# Nanobody mutations at the surface of a nucleotidyl transferase domain

The target was a polymerase nucleotidyl transferase domain-containing protein from Bacteroidota.

Target sequence: MESLISNHLPEIKNLFKKYDVKEAYLFGSAARNDLKEDSDIDFLINFSNKSDFESYGNNYFDLLYALQDLLKRNVDLLAEETLSNPYLIESINQSKIQLI

Starting nanobody (VHH), numbered sequentially along the chain: QLQLQESGPGLVKPSETLSLTCTVSGGSINSYFVAWGWIRQPPGKGLEWIGHILVGERTYYNPSLENRVTISVDTSKNQFSLKLSSVTAADTAVYYCARREAGISGGSRLGFDYRGQGTLVTVSS

Predicted complex (target, then binder):
């Protein structure tokens, strides 16, 4: 796990809780300690409540921009229920680190 | 097949308001899972994110522009719009409307998965 992530981990966890994230994982180059200067930070998340569609959309984008502001980098924020590509799922599973 | 098309004046005078409309066809704008936004590319420069709006009317603006930008949605016309006030020559750019779905990979560096063809807006006396 890159030091950028570990140094901000308490704040990252607080953002996940604030926006009703049940489970969250870091994956990709930041999880593998292979982060480049222009790399995105990759998170996989599950929200606690998906039935309130307006709240879901608001929480997703609020969380995305809060993470980008905190980390000063682009963030790729994937919701687990949207995953369908088996090659992507396997790649995520090989590198993912549980954060909450 | 979802398509986005920008429309509006290609020439705007300094200090006036730049006004663009994006017409969405091949799908409905009325989704709580989708952000509708604007990006621009000044001549010889990279893409700059302007902002986006959710259909519930929650907006997110680039802090460098936020005091001059309004993005709005008209679900009855399947359109969303950009107004940028008090323009200068620095606002000359190709303007693109764009779409992003919540929860999926953005597919581009700015996080949008669909983009219009773009329209050049020149700010000039």
């Amino acid at each position: 796990m890159e030091s950028l992530i570990s140094n901000h981990l308490p704040e990252i966890k607080n953002l996940f809780k604030k926006y009703d994230v049940k489970e969250a994982y870091l994956f990709g180059s930041a999880a593998r300690n292979d982060l480049k200067e222009d790399s995105d930070i990759d998170f996989l998340i599950n929200f606690s409540n998906k039935s309130d569609f307006e709240s879901y959309g608001n929480n997703y984008f609020d969380l995305l921009y809060a993470l980008q502001d905190l980390l000063k980098r682009n963030v790729d924020l994937l919701a687990e229920e949207t995953l369908s590509n088996p090659y992507l799922i396997e790649s995520i599973n090989q590198s993912k680190i549980q954060l909450i | 097949q979802l398509q986005l098309q920008e429309s509006g004046p290609g020439l705007v005078k300094p200090s006036e308001t730049l006004s663009l409309t994006c017409t969405v066809s091949g799908g409905s704008i009325n989704s709580y899972f989708v952000a509708w936004g604007w990006i621009r590319q000044p001549p010889g420069k990279g893409l700059e994110w302007i902002g986006h709006i959710l259909v519930g009317e929650r907006t997110y603006y680039n802090p460098s522009l936020e005091n001059r930008v309004t993005i709005s949605v008209d679900t009855s016309k399947n359109q969303f719009s950009l107004k940028l006030s008090s323009v200068t020559a620095a606002d000359t750019a190709v303007y693109y409307c764009a779409r992003r779905e919540a929860g999926i990979s953005g597919g581009s560096r700015l996080g949008f998965d669909y983009r219009g063809q773009g329209t050049l807006v020149t700010v000039s006396s």

All structures and effects on binding were computed by a model rather than measured.

## 1. Y60H

Y60H, in the nanobody's CDR2, was predicted to leave binding about the same. The tyrosine had packed against the target's helical residues F61, D62 and Y65 and hydrogen-bonded to D62. Histidine kept that bond and the packing on F61 and Y65, apparently doing much the same job with a smaller ring. The starting sequence remained the working design.

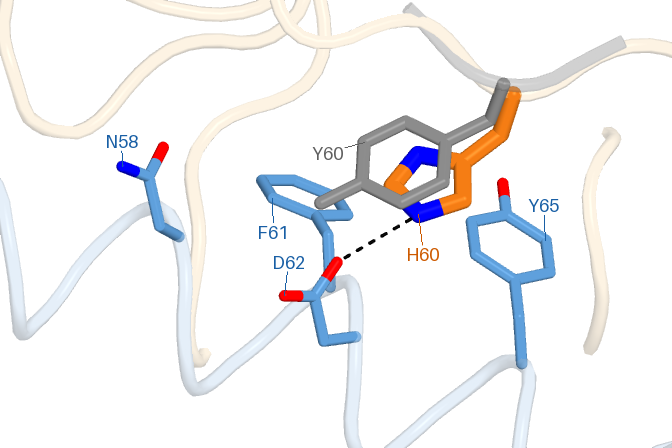
Y60H near target N58, F61, D62 and Y65, with the old side chain in gray, the new one in orange and target residues in blue. Throughout, dashed lines are the polar contacts of just the one model drawn; the text goes by what most predictions agree on, which may be fewer bonds.

## 2. G103Y

The CDR3 mutant G103Y was expected to bind about as well as the working design. Glycine's backbone had hydrogen-bonded to target Y60, A79 and T82. Tyrosine kept the bond to Y60, added one to target Y56 and lay against target Y56, Y60, L77, L78, A79 and T82. Those gains may have been offset by the lost backbone bonds and by nanobody W49 and H52 no longer resting on target Y65. Glycine stayed.

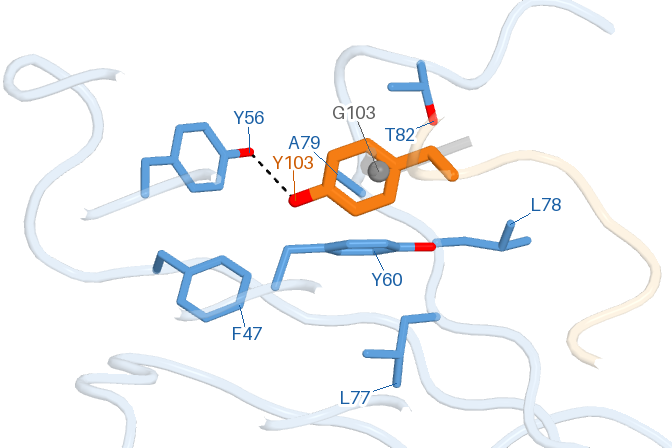
G103Y among target Y56, Y60, L77, L78, A79 and T82.

## 3. R58N and S105N

Together, R58N in CDR2 and S105N in CDR3 were predicted to impair binding. Nanobody R58 had touched target N58 and formed a salt bridge with D62, while S105 had hydrogen-bonded to target D76 and touched L78. The mutant could not be placed reliably. Losing the positive charge beside D62 was a plausible cause, though neither mutation was tested alone.

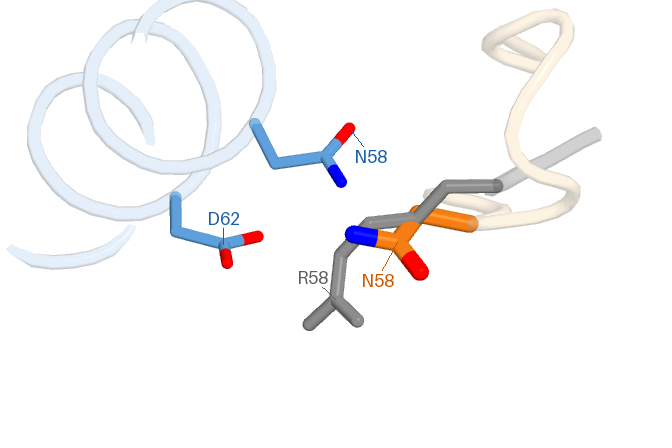
R58N beside target N58 and D62.

## 4. Y60V

With Y60V in CDR2, the nanobody was expected to be a weaker binder. No dependable complex emerged, but a short, nonpolar valine could not reproduce tyrosine's hydrogen bond to target D62, and it probably lacked the reach to cover F61 and Y65.

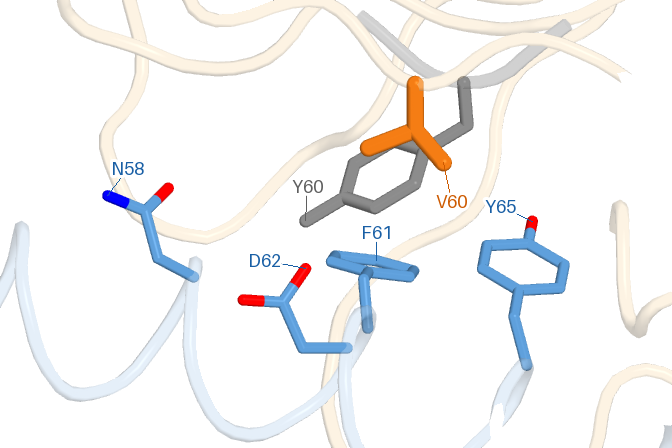
Y60V with target N58, F61, D62 and Y65.

## 5. R100V and A102L

The CDR3 pair R100V and A102L was predicted to impair binding. Both original residues had leaned on target F61, and the alanine also met target Y60. The mutant's position was uncertain. Valine may have been too short to replace arginine's long stem, or leucine too large for alanine's space against the aromatic rings.

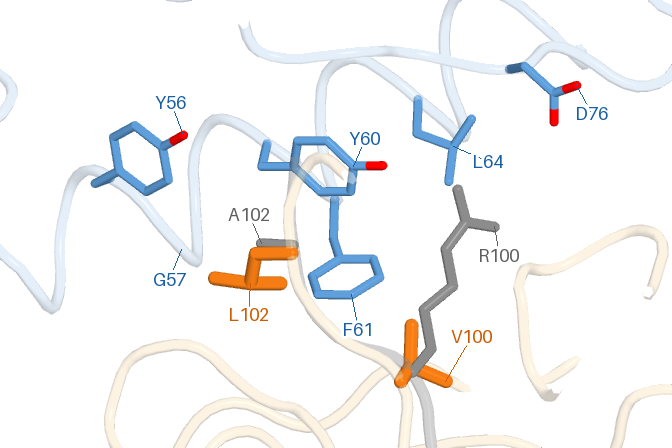
R100V and A102L near target Y56, Y60, F61 and L64.

## 6. Y60E and R109Q

Combining Y60E in CDR2 with R109Q in CDR3 gave what was expected to be a weaker binder. The mutations removed the ring lying on target F61 and Y65 and the arginine that hydrogen-bonded to the backbone of target D38. Glutamate might also have been repelled by target D62, but there was no trustworthy structure, and the effects could not be separated.

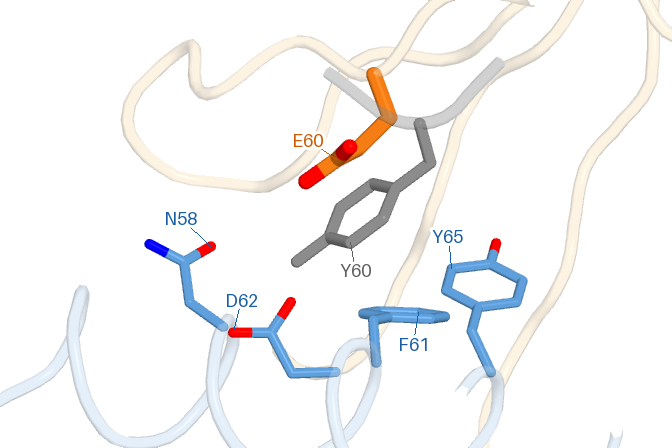
Y60E alongside target N58, F61, D62 and Y65.

## 7. G103V

G103V was predicted to impair binding. How the mutant sat was unclear, but valine branches close to the backbone and may have disturbed the CDR3 shape that let glycine bond to target Y60, A79 and T82. Size alone was an unlikely explanation, since the larger tyrosine had been tolerated.

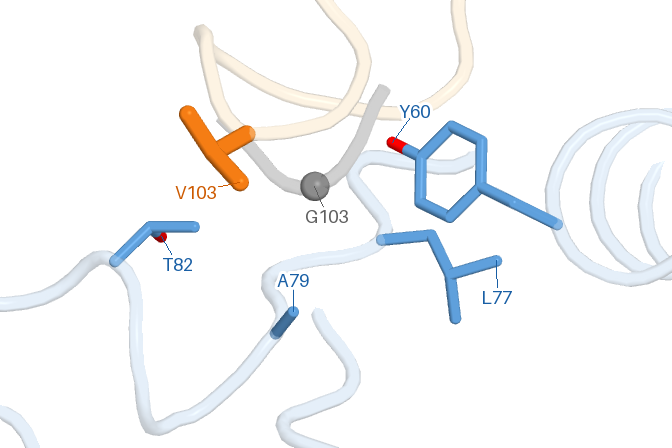
G103V laid onto the earlier design's pose, with target Y60, L77, A79 and T82.

## 8. R109L

Predicted binding hardly moved with R109L in CDR3. Arginine's hydrogen bond to the backbone of target D38 disappeared, and leucine found no lasting contact in its place, suggesting that the bond contributed little. The working design kept its arginine.

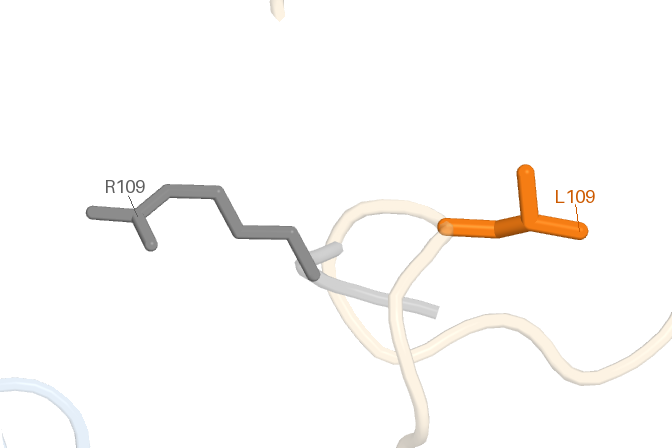
R109L with the old binder laid onto the new pose and no target residue close enough to draw.

## 9. L54V

The CDR2 mutant L54V was expected to be a weaker binder. Leucine had rested against N58 and F61 on the target helix. The new contacts could not be established, but valine, though also hydrophobic, is a carbon shorter and may have fallen short of that surface.

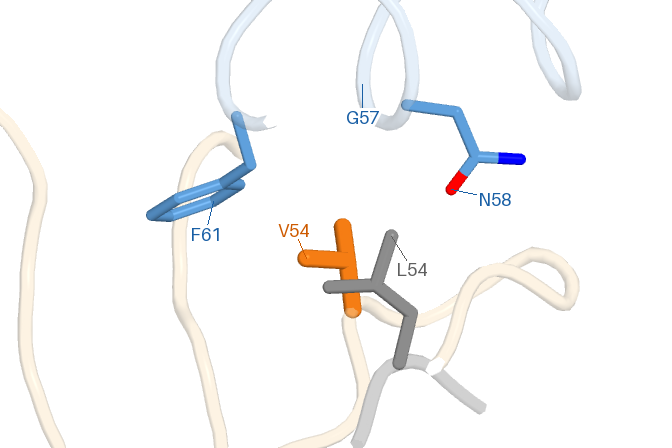
L54V next to target G57, N58 and F61.

## 10. S105Y

S105Y in CDR3 made no appreciable difference to predicted binding. Serine had hydrogen-bonded to target D76 and touched L78, whereas tyrosine spread across F27, D76, L78 and L88 without that bond. Broader packing seemed to balance the lost polar contact, and the mutation was not adopted.

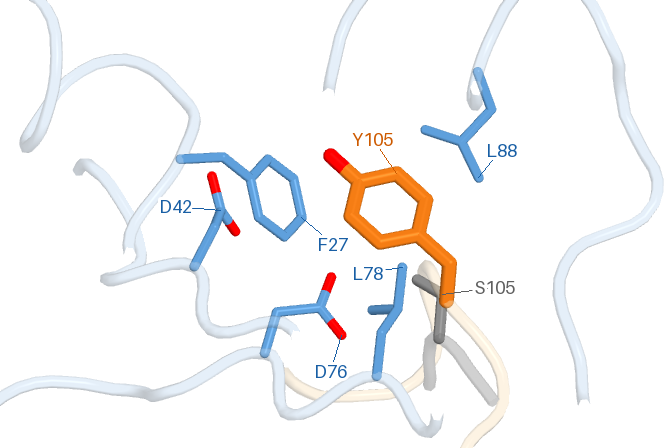
S105Y among target F27, D42, D76, L78 and L88.

## 11. F33L and S105R

F33L in CDR1 and S105R in CDR3 were together predicted to improve binding, and both entered the working design. Leucine preserved phenylalanine's packing on target F53 and Y56. Arginine stayed against target L78 and replaced serine's hydrogen bond to D76 with a salt bridge, while nanobody G103 lost its backbone bond to target Y60. Pairing a positive charge with the acidic strand residue was a plausible source of the gain, but neither mutation was isolated.

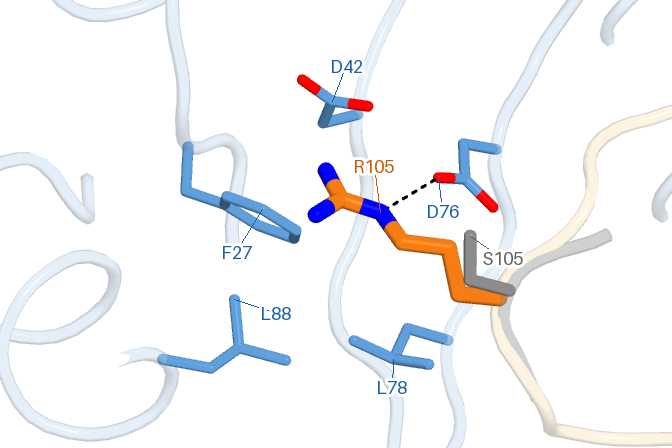
S105R with target F27, D42, D76, L78 and L88.

## 12. L33E and G103N

The mutant carrying L33E in CDR1 and G103N in CDR3 was expected to be a much weaker binder than the new working design. Leucine had packed on target F53 and Y56, and glycine's backbone had bonded to target A79 and T82. The model found no convincing arrangement for the mutant. A charge against aromatic rings, a loss of glycine's backbone freedom, or both could have been responsible.

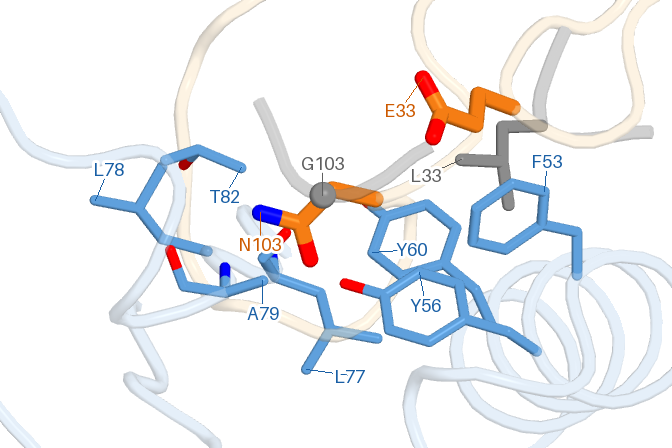
L33E and G103N laid onto the earlier design's pose, near target F53, Y56, Y60, A79 and T82.

## 13. G56S

G56S in CDR2 was expected to make a stronger binder. Glycine had only grazed target E54, whereas serine settled against it and hydrogen-bonded to target N58. A small hydroxyl side chain apparently reached this polar part of the helix without crowding it. The mutation joined F33L and S105R in the working design.

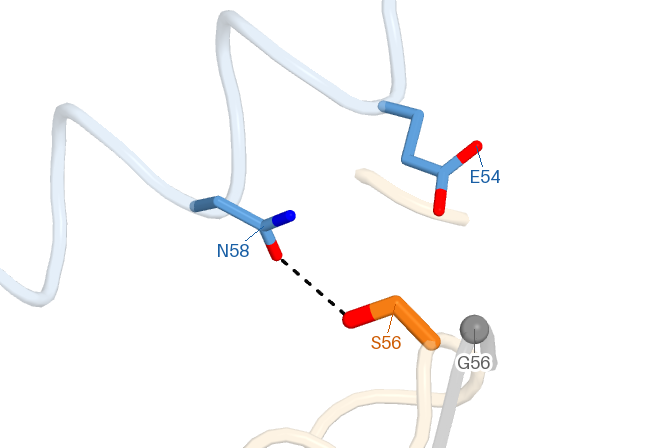
G56S beside target E54 and N58.

## 14. L33Q and R105Y

L33Q in CDR1, paired with R105Y in CDR3, was predicted to impair binding. Glutamine still met target F53 and Y56. Arginine had shown only packing on target L78 in the working design's latest structure, and tyrosine extended this to F27, D76 and L88. Elsewhere, nanobody R109 lost a salt bridge to target D69. A polar amide against aromatic rings, or the missing positive charge near D76, may have outweighed the added packing.

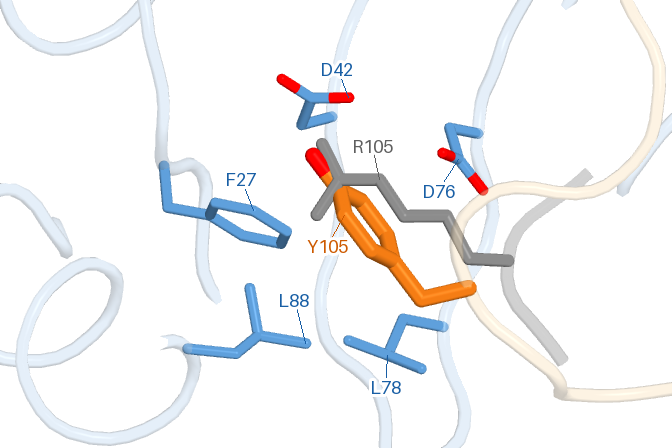
R105Y near target F27, D42, D76, L78 and L88.

## 15. S56Y

S56Y was predicted to impair binding severely. The CDR2 serine had fitted against target E54 and bonded to N58, and no reliable complex was obtained with tyrosine. Since both glycine and serine had been accommodated, the ring was probably too bulky for the space.

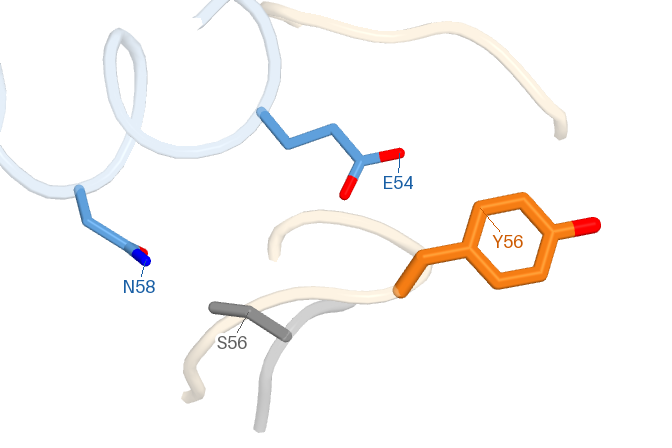
S56Y with target E54 and N58.

## 16. R100K

R100K in CDR3 was expected to be roughly neutral for binding. Lysine lay against target F61 as arginine had, suggesting that either long, positively charged side chain could supply the packing. Arginine was retained.

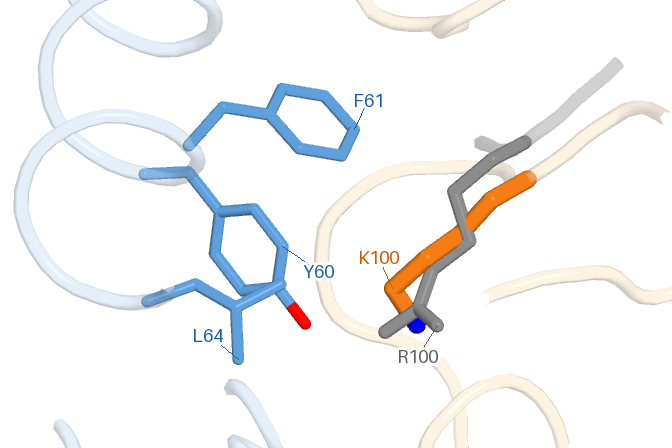
R100K alongside target Y60, F61 and L64.

## 17. Y60H

Tried again in the current working design, Y60H was predicted to improve binding and was carried forward. Like tyrosine, histidine packed on target F61, D62 and Y65 and hydrogen-bonded to D62.

The differences lay elsewhere. Nanobody H52 traded a hydrogen bond to target Y65 for packing on F61 and Y65, nanobody L54 shifted from target N58 to G57, and nanobody G106 lost a backbone bond to target D76. The smaller ring may have let CDR2 settle more snugly, although the contacts did not clearly explain why a previously neutral mutation now helped.

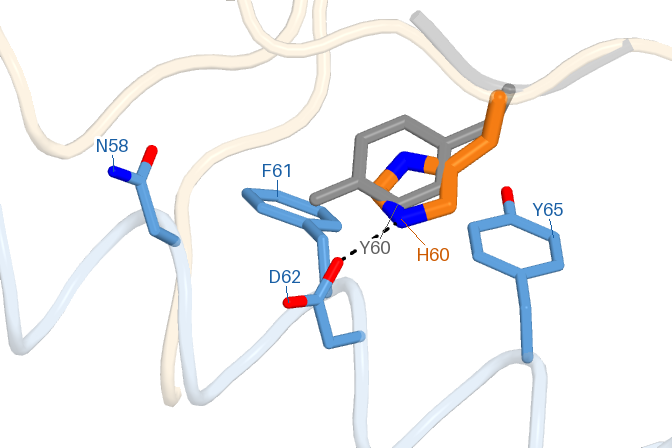
Y60H against target N58, F61, D62 and Y65.

## 18. L54W

The CDR2 mutant L54W was expected to be a far weaker binder. Leucine had packed on target G57 and F61, while tryptophan packed on N58 and F61 and hydrogen-bonded to N58. Nanobody G103 and G106 also regained backbone bonds to target Y60 and D76, respectively. These contacts did not account for the large decline, though the bulky ring may have strained the fit against the helix.

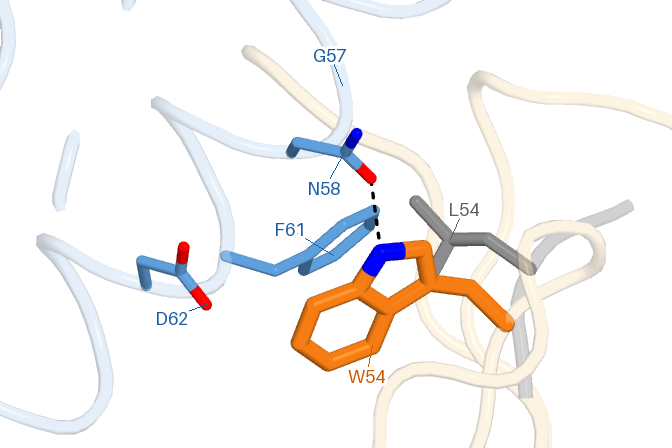
L54W near target G57, N58, F61 and D62.

## 19. I104T

I104T in CDR3 left predicted binding essentially unchanged. Threonine touched target T82 as isoleucine had, and nanobody R100 gained a hydrogen bond to target Y60. The contact with T82 apparently did not require a fully hydrophobic side chain. The working design kept isoleucine.

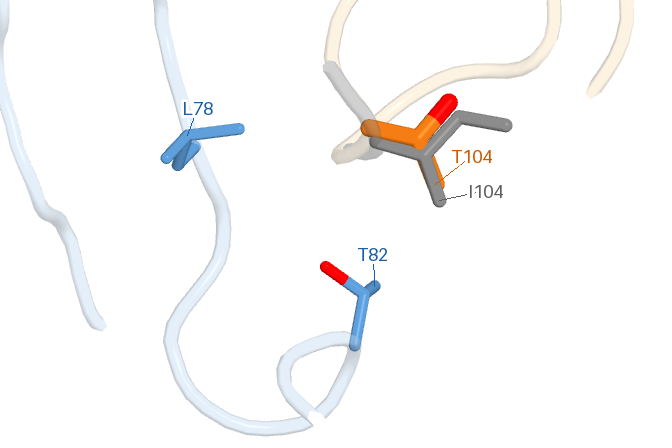
I104T beside target L78 and T82.

## The final design and what the target favored

The best design combined F33L, G56S, Y60H and S105R. It was expected to be a much stronger binder than the starting nanobody, and its interface was modelled with confidence.

Final sequence: QLQLQESGPGLVKPSETLSLTCTVSGGSINSYLVAWGWIRQPPGKGLEWIGHILVSERTHYNPSLENRVTISVDTSKNQFSLKLSSVTAADTAVYYCARREAGIRGGSRLGFDYRGQGTLVTVSS

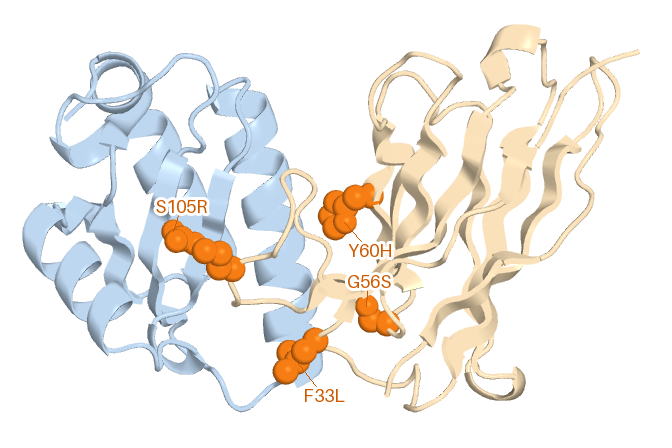
The whole final complex, with the target in pale blue, the nanobody in pale orange and side chains that differ from the start as orange spheres.

The predictions favored a binder that covered the target's aromatic helical surface with closely fitted side chains. Nanobody A35, H52, L54, H60, R100 and A102 gathered around target F61, while nanobody W49, H52 and H60 met target Y65. Leucine suited position 54, and either arginine or lysine suited 100. Position 60 did best with a ring able to hydrogen-bond to target D62, with histidine preferred in the final background. In CDR1, Y32 covered target F53 and E54, and a hydrophobic residue at 33 covered F53 and Y56.

Around that core, the favored design matched the target's polar groups. A small serine at nanobody position 56 bonded to target N58, nanobody R58 paired with target D62, and nanobody R105 formed salt bridges with target D42 and D76. Glycine at 103 offered its backbone to target A79 and T82, while positions 104 and 109 tolerated threonine and leucine, respectively.

The predictions argued against large aromatic rings at nanobody positions 54 and 56, and against valine at 54, 60 or 103. More tentatively, because the evidence came from paired mutations, they disfavored polar or acidic residues at 33, an acid at 60, and removing the positive charge at 58 or 105.